# A minibinder for a SnoaL-like domain-containing protein

The target is a SnoaL-like domain-containing protein, and the binder is a helical minibinder of 80 residues.

Target sequence: MAPVYRAVAPPGDSSQGIVGARRPPQSRGMNLNDLTDRYVAVWSEPDADRRRAAIRELWADDAVHVLQAPLELREAAAGLGFDQLVLEARGHAELESRVTRAYQEFVAPGTFVFQAAGAAERLREVVKFRWVMVPRDGGDPVGAGLEFLVLGPDGRIVSDYQFIEG

Starting binder sequence: MSKPNRLVEAVLRILLEKYENGEDPEADIGQYYIFLYQLAEEYPELADDYAEFSRIANEDDEEIQKREFRELLEEIKERR

Modelled complex:
């Protein structure tokens, strides 16, 4: 079953549907860096109307965002018998509140900025990437996370799992 | 004291330890504030302690903030 092709095989000679034909460049919609850049940017967007518009463009109507507690808080909560301390935001209105609150706490004072870190990876409908929170005046990251984005059929985020590193 | 109020106590101990170690807890305060805000919506018994935490978290003067976090911690401990 495995196709066997000559080095210069034309389309009809090189197992055309499997390995043979040269493919055109991928469309802009296949660029993971564009997705992760737009994702991270919304958390730092100062204009409320542009933030709201970006949220509707990025997340599906009934999407869920699940936020993990930072490590020391997770450990304290576990010691007190909380099963798992997480926060959910479901739908655009709750997502707007979640994003706005993070912007106001971390970005609006001029102290921090969020940035994608390293390359994004996609496995079927799941996109994984790291991000960092860094001081605006430079220096080492003061926070970091790992994002898992589950994409729906229209390419919008249906589920968003935000793991907080240390 | 209830489980949610014990979590506020734990948060205050973590933040005060960071202050005492010479660390800057600004990012931690913001992260913990987000969680306490949501918990206060779920657990009405947190309302008073959350309101005090929120007021202190918005204090610009570091020495005042540290002192008032310590005062809140001691008040919570007295209710044990």
């Amino acid at each position: 079953m495995a196709p066997v092709y000559r080095a210069v095989a034309p389309p009809g000679d090189s197992s055309q549907g499997i390995v043979g034909a040269r493919r055109p460049p991928q469309s802009r919609g296949m660029n993971l860096n564009d997705l992760t850049d737009r994702y991270v940017a919304v958390w730092s967007e100062p204009d409320a109307d542009r933030r709201r518009a970006a949220i509707r463009e990025l997340w599906a109507d009934d999407a869920v965002h699940v936020l993990q507690a930072p490590l020391e808080l997770r450990e304290a909560a576990a010691g007190l018998g909380f099963d798992q301390l997480v926060l959910e935001a479901r739908g655009h209105a709750e997502l707007e509140s979640r994003v706005t609150r993070a912007y106001q706490e971390f970005v609006a004072p001029g102290t921090f900025v969020f940035q994608a870190a390293g390359a994004a990876e996609r496995l079927r409908e799941v996109v994984k990437f790291r991000w960092v929170m860094v001081p605006r005046d430079g220096g080492d990251p003061v926070g970091a996370g790992l994002e898992f984005l589950v994409l729906g059929p229209d390419g919008r985020i249906v589920s968003d799992y935000q793991f907080i590193e240390g | 004291m209830s489980k949610p109020n014990r979590l506020v106590e734990a948060v205050l101990r973590i933040l005060l330890e960071k202050y005492e170690n010479g660390e800057d807890p600004e990012a931690d305060i913001g992260q913990y504030y987000i969680f306490l805000y949501q918990l206060a919506e779920e657990y009405p018994e947190l309302a008073d302690d959350y309101a005090e935490f929120s007021r202190i978290a918005n204090e610009d003067d570091e020495e005042i903030q540290k002192r008032e976090f310590r005062e809140l911690l001691e008040e919570i401990k007295e209710r044990r």

The site spans target helices bearing Glu72, Leu73, Leu80, Arg101, Glu105 and Phe106, strands bearing Leu67, Leu87 and Phe112, and loops bearing Pro70 and Phe82. Every structure and binding effect here is computed, with none measured. Each round mutates the best design so far and is compared with it.

## The two contacting helices

What do L7V, A10G and V11L do in binder helix 1? Leu7 lies against target Leu73, Ala76, Ala77, Leu80 and Phe82, while Ala10 grazes target Ala76 and Val11 grazes Leu73.

Result: The predicted effect is strongly negative, and the starting design stays. The pose shifts, and although Leu11 meets target Leu73, Val7 reaches only Ala77 and Phe82. Poorer hydrophobic packing or a helix loosened by glycine could be responsible.

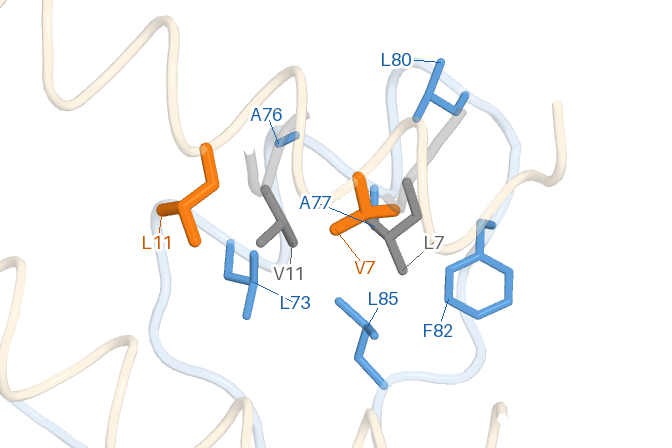
L7V and V11L near target Leu73, Leu80 and Phe82, with old side chains gray, new ones orange and target residues blue. Here and below, any dashes link polar atoms that lie close in one sampled model; the text counts only contacts that most of the models share.

How does Y37E fare in binder helix 2? Tyr37 rests against target Arg101 and hydrogen-bonds to it.

Result: The mutation is computed to be favorable and is carried forward. Glu37 forms a salt bridge with target Arg101, probably a better match for that positive charge than a neutral hydroxyl.

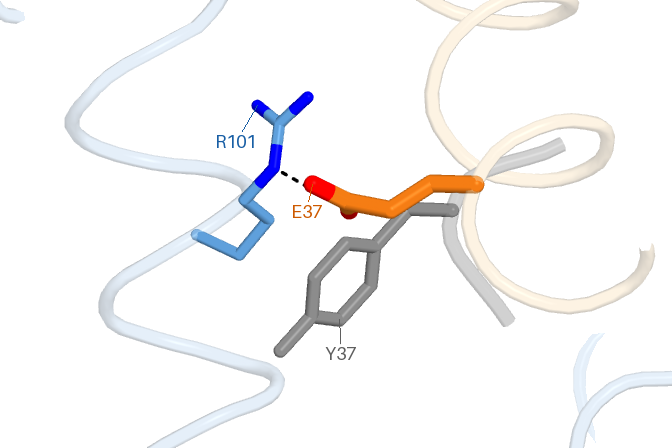
Y37E beside target Arg101.

What happens with R6K, G30D and Y32R? Binder Arg6 touches target Leu80, and Gly30 skims target Glu105 and Phe106. Tyr32 sits on target Pro70 and Leu73 and hydrogen-bonds to Glu72.

Result: The set is heavily disfavored by the calculation and is dropped. No reliable binding arrangement emerges, so the new contacts are unknown. An acid near target Glu105, or a charge replacing a packed ring, is a plausible cause.

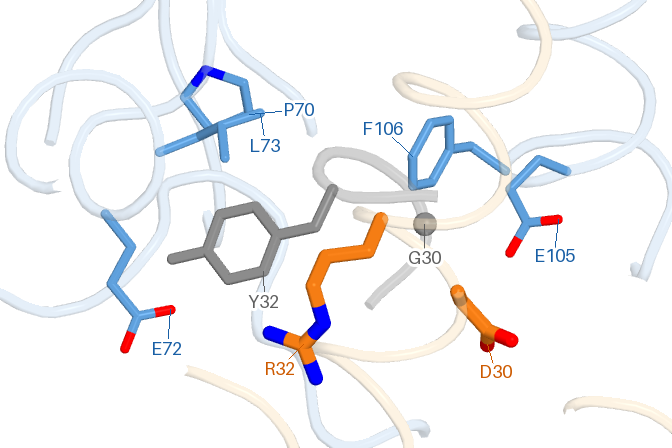
Y32R and G30D with target Pro70, Glu72, Leu73, Glu105 and Phe106.

What about E37G, at the binder glutamate paired with target Arg101?

Result: This is expected to hurt, so Glu37 stays. Gly37 hardly reaches the arginine. The lost salt bridge is the likely reason, perhaps along with glycine's weak tendency to form helices.

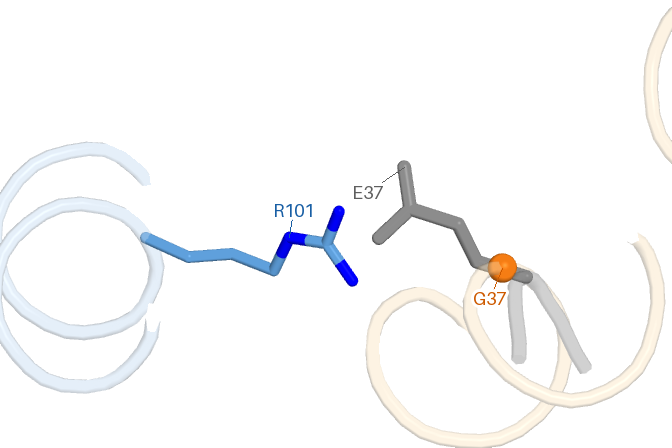
E37G beside target Arg101.

How do L7F, A27V and F35S combine? Binder Leu7 covers the target patch from Leu73 to Phe82, and Ala27 touches target Phe112 and Val142. Phe35 sits in a pocket lined by target residues including Leu67, Pro70, Leu73, Leu85 and Leu87.

Result: The variant comes out far behind in the prediction and is discarded. The binder moves, Phe7 lands on target Leu73 and Leu85, and neither Val27 nor Ser35 keeps a stable contact. Serine is probably too small for the pocket, though its share of the loss is unknown.

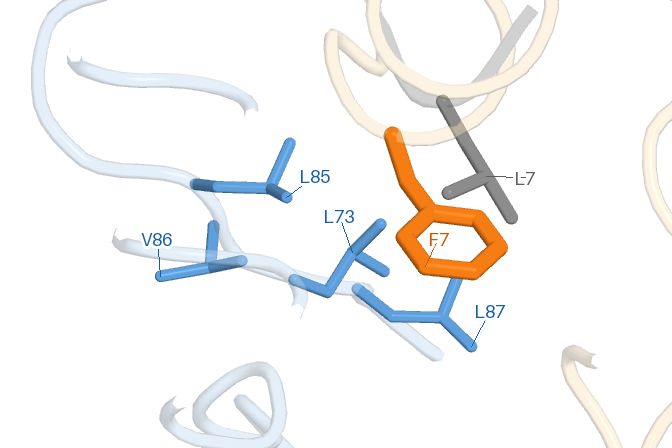
L7F near target Leu73, Leu85, Val86 and Leu87, with the old binder laid onto the new pose.

## The rim of the interface

What does K3R do at the start of binder helix 1? Lys3 lies along target Leu80 and Phe82 and hydrogen-bonds to the backbone of Gly81.

Result: The prediction is essentially unchanged, and Lys3 is kept. Arg3 preserves these contacts, suggesting that either long, basic side chain can serve.

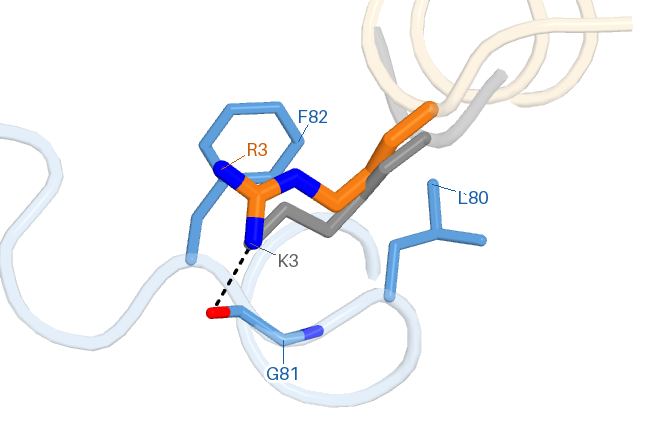
K3R beside target Leu80, Gly81 and Phe82.

How does the charge reversal E26K play out? Binder Glu26, in helix 2, leans on target Phe112.

Result: The calculation finds little difference, so Glu26 remains. Lys26 leans on the same ring, a contact that presumably depends on the side chain's carbons more than its charge.

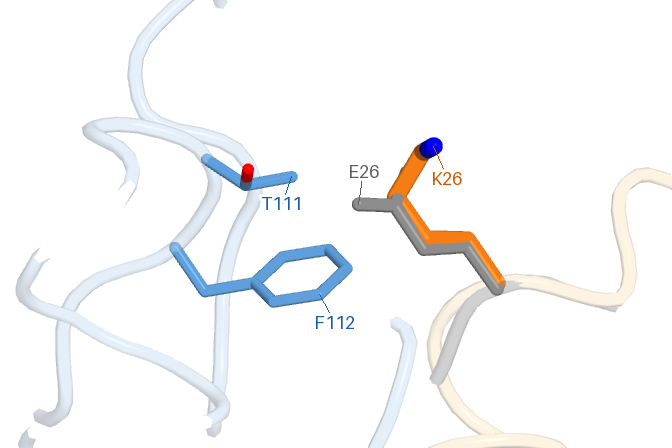
E26K near target Thr111 and Phe112.

What follows from K18P? Binder Lys18, in helix 1, forms a salt bridge with target Glu72.

Result: The mutation is computed to be highly unfavorable and is rejected. Pro18 has no lasting target contact, and binder Tyr32 also loses its hydrogen bond to target Glu72. Proline removes the charge and lacks the backbone NH a helix uses, so both effects may contribute.

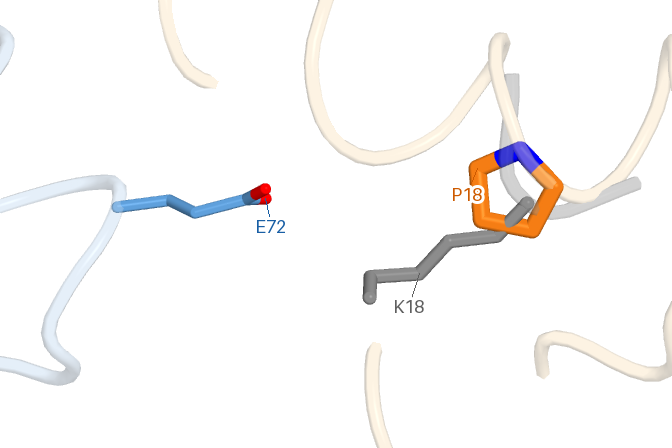
K18P near target Glu72.

What do K3R, R6I and E37D do together? Binder Lys3 contacts target Leu80, Gly81 and Phe82, Arg6 touches target Leu80, and Glu37 pairs with target Arg101.

Result: The predicted effect is sharply negative, and none is adopted. Arg3 now only hydrogen-bonds to the backbone of target Leu80, Ile6 touches that leucine, and Asp37 keeps the salt bridge. Binder Leu7 loses target Leu73 and Ala76. Since K3R alone is neutral, the branched isoleucine or shorter acid may be unsettling the fit.

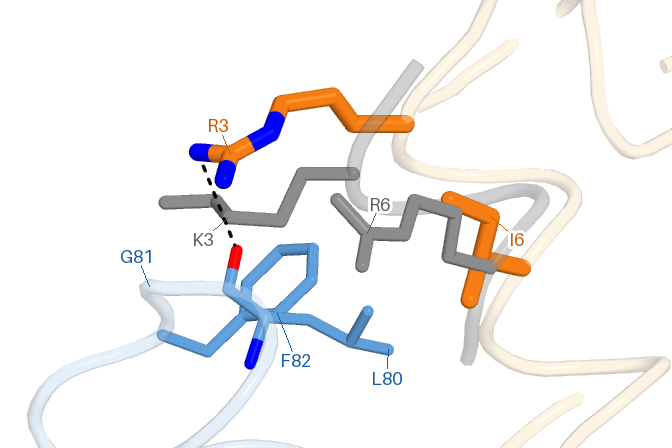
K3R and R6I beside target Leu80, Gly81 and Phe82.

## The pocket and the surrounding binder

What is the effect of F35R? Binder Phe35 occupies the largely nonpolar pocket between target Leu67, Pro70, Leu73 and Leu87.

Result: It is expected to hurt a great deal, so Phe35 stays. Arg35 touches target Leu67, Leu73 and Leu87 and hydrogen-bonds to the backbone of Gln68. That bond probably cannot repay the cost of burying a charge among leucines.

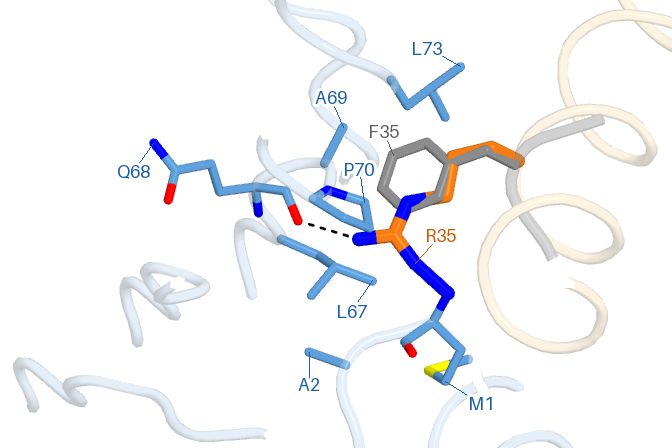
F35R among target Leu67, Gln68, Ala69, Pro70 and Leu73.

How do V11L, G30R and I34E fare? Binder Val11 brushes target Leu73, Gly30 brushes target Glu105 and Phe106, and Ile34 rests on target Arg101 and Phe106.

Result: The trio is strongly disfavored by the calculation and is set aside. Leu11 meets target Leu73, and Arg30 and Glu34 form salt bridges with target Glu105 and Arg101, respectively. But the pose shifts, position 34 leaves target Phe106, and binder Glu26 and Ala27 leave target Phe112. The new charge pairs apparently do not offset the lost packing.

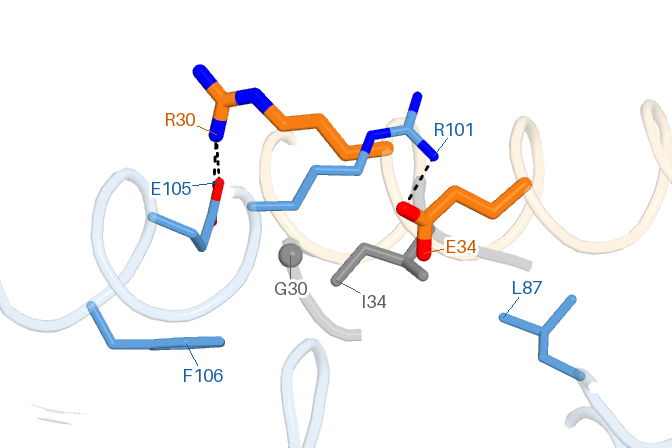
I34E and G30R near target Leu87, Arg101, Glu105 and Phe106.

What comes of L7Y, I14Y and F35H? Binder Leu7 sits on the target patch around Leu80, Ile14 touches target Glu72, and Phe35 fills the pocket.

Result: This design falls far behind in the prediction and is not kept. Tyr7 retains the patch and adds target Leu85, Tyr14 still touches Glu72, and His35 contacts Leu67, Ala69, Pro70 and Leu73. Binder Gln31 loses target Phe106, and binder Ile34 loses Arg101. The bulky tyrosines may disturb the fit, but the contacts single out no cause.

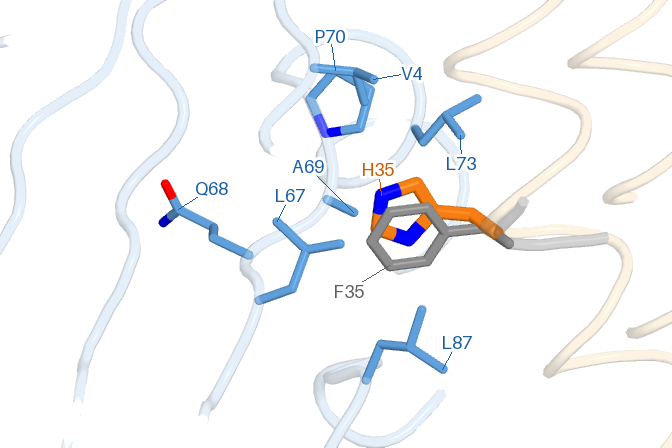
F35H among target Leu67, Ala69, Pro70, Leu73 and Leu87.

What about E62V, in binder helix 4? Glu62 has no consistent contact with the target.

Result: The predicted effect is about neutral, and Glu62 is retained. Val62 makes no steady contact either, as expected away from the interface.

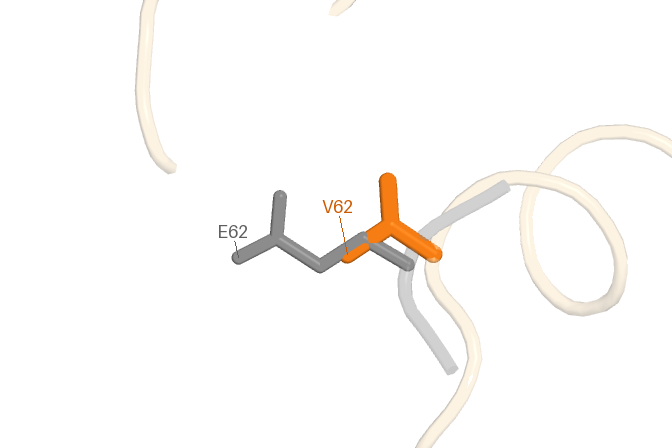
E62V, with no target residue close enough to be drawn.

What happens with Y32F, Y33R and F35H? Binder Tyr32 lies on target Pro70 and Leu73 and hydrogen-bonds to Glu72. Tyr33 only skims target Arg101 and Glu105, and Phe35 occupies the pocket.

Result: The set is favored by the calculation, and all three mutations are carried forward. Phe32 keeps the packing without the hydrogen bond, Arg33 pairs with target Glu105 despite the like charge of nearby Arg101, and His35 touches Leu67, Ala69, Leu73 and Leu87. The new salt bridge may help, but no mutation can be credited alone. His35 also appears in an unfavorable set, so its value may depend on its companions.

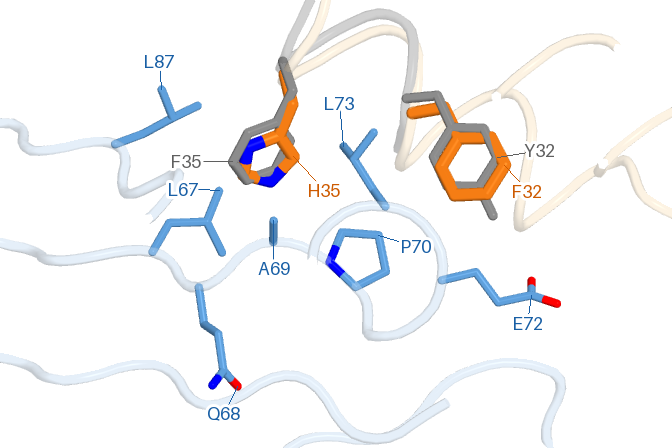
F35H and Y32F near target Leu67, Pro70, Glu72, Leu73 and Leu87.

## The flanks of the site

How does R6K fare by itself? Binder Arg6 rests on target Leu80.

Result: The calculation puts the two about level, and Arg6 stays. Lys6 makes the same contact, which suggests the earlier loss with R6K, G30D and Y32R stems from the other two mutations.

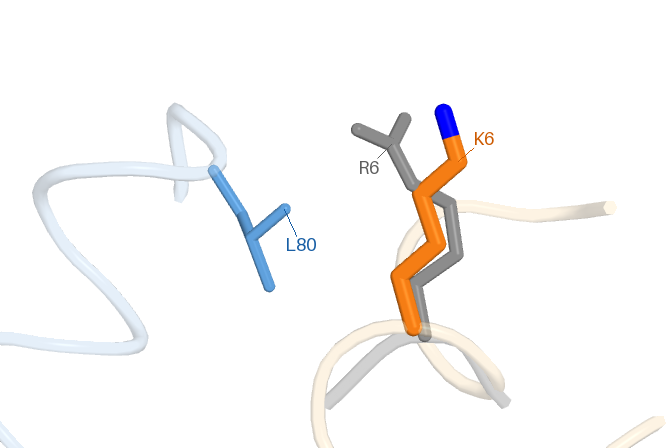
R6K beside target Leu80.

What do Y19I, A27Y and E37H do? Binder Tyr19 has no regular target contact, Ala27 touches target Phe112 and Val142, and Glu37 pairs with target Arg101.

Result: The combination is computed to be unfavorable and is dropped. Ile19 makes no steady contact, Tyr27 adds target Phe106, Met133 and Gly143, and His37 hydrogen-bonds to Arg101. Giving up the salt bridge may outweigh the wider packing, though the effects are not separated.

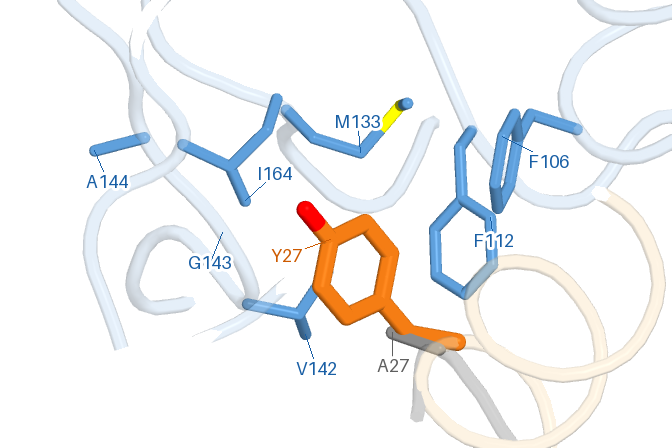
A27Y among target Phe106, Phe112, Met133, Val142 and Gly143.

## The whole interface

The best design overall carries Y32F, Y33R, F35H and Y37E. It comes out far ahead of the start in the prediction, with a confidently modelled interface.

Final binder sequence: MSKPNRLVEAVLRILLEKYENGEDPEADIGQFRIHLEQLAEEYPELADDYAEFSRIANEDDEEIQKREFRELLEEIKERR

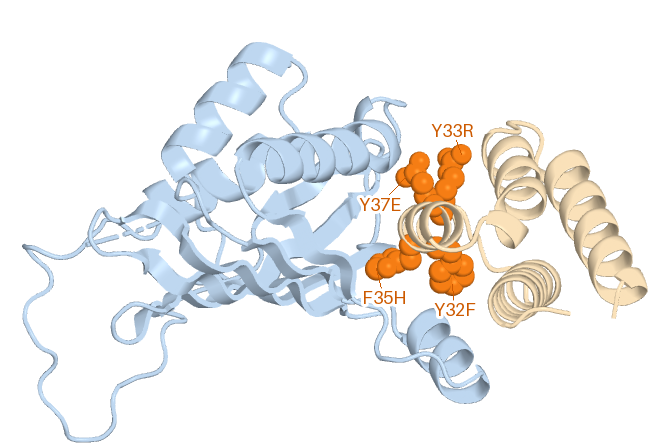
The final complex, with the target pale blue, the binder pale orange and side chains that differ from the start as orange spheres.

The predictions favor a hydrophobic center bordered by matched charges. At binder position 35, they favor an uncharged ring in the pocket around target Leu67, Leu73 and Leu87: phenylalanine, or histidine alongside Phe32 and Arg33. Binder Leu7 covers the target patch from Leu73 to Phe82, a ring at 32 covers target Pro70 and Leu73, and Ile34 covers target Phe106. Replacements at 7 and 34 appear only in unfavorable combinations.

At the border, the clearest predicted preference is glutamate at binder position 37, facing target Arg101. Binder Lys18 pairs with target Glu72, and binder Arg33 with target Glu105. Positions 3 and 6 accept lysine or arginine, and 26 tolerates either charge.

The predictions argue against arginine in the pocket, proline at 18, glycine at 37, and adding salt bridges at the expense of hydrophobic packing.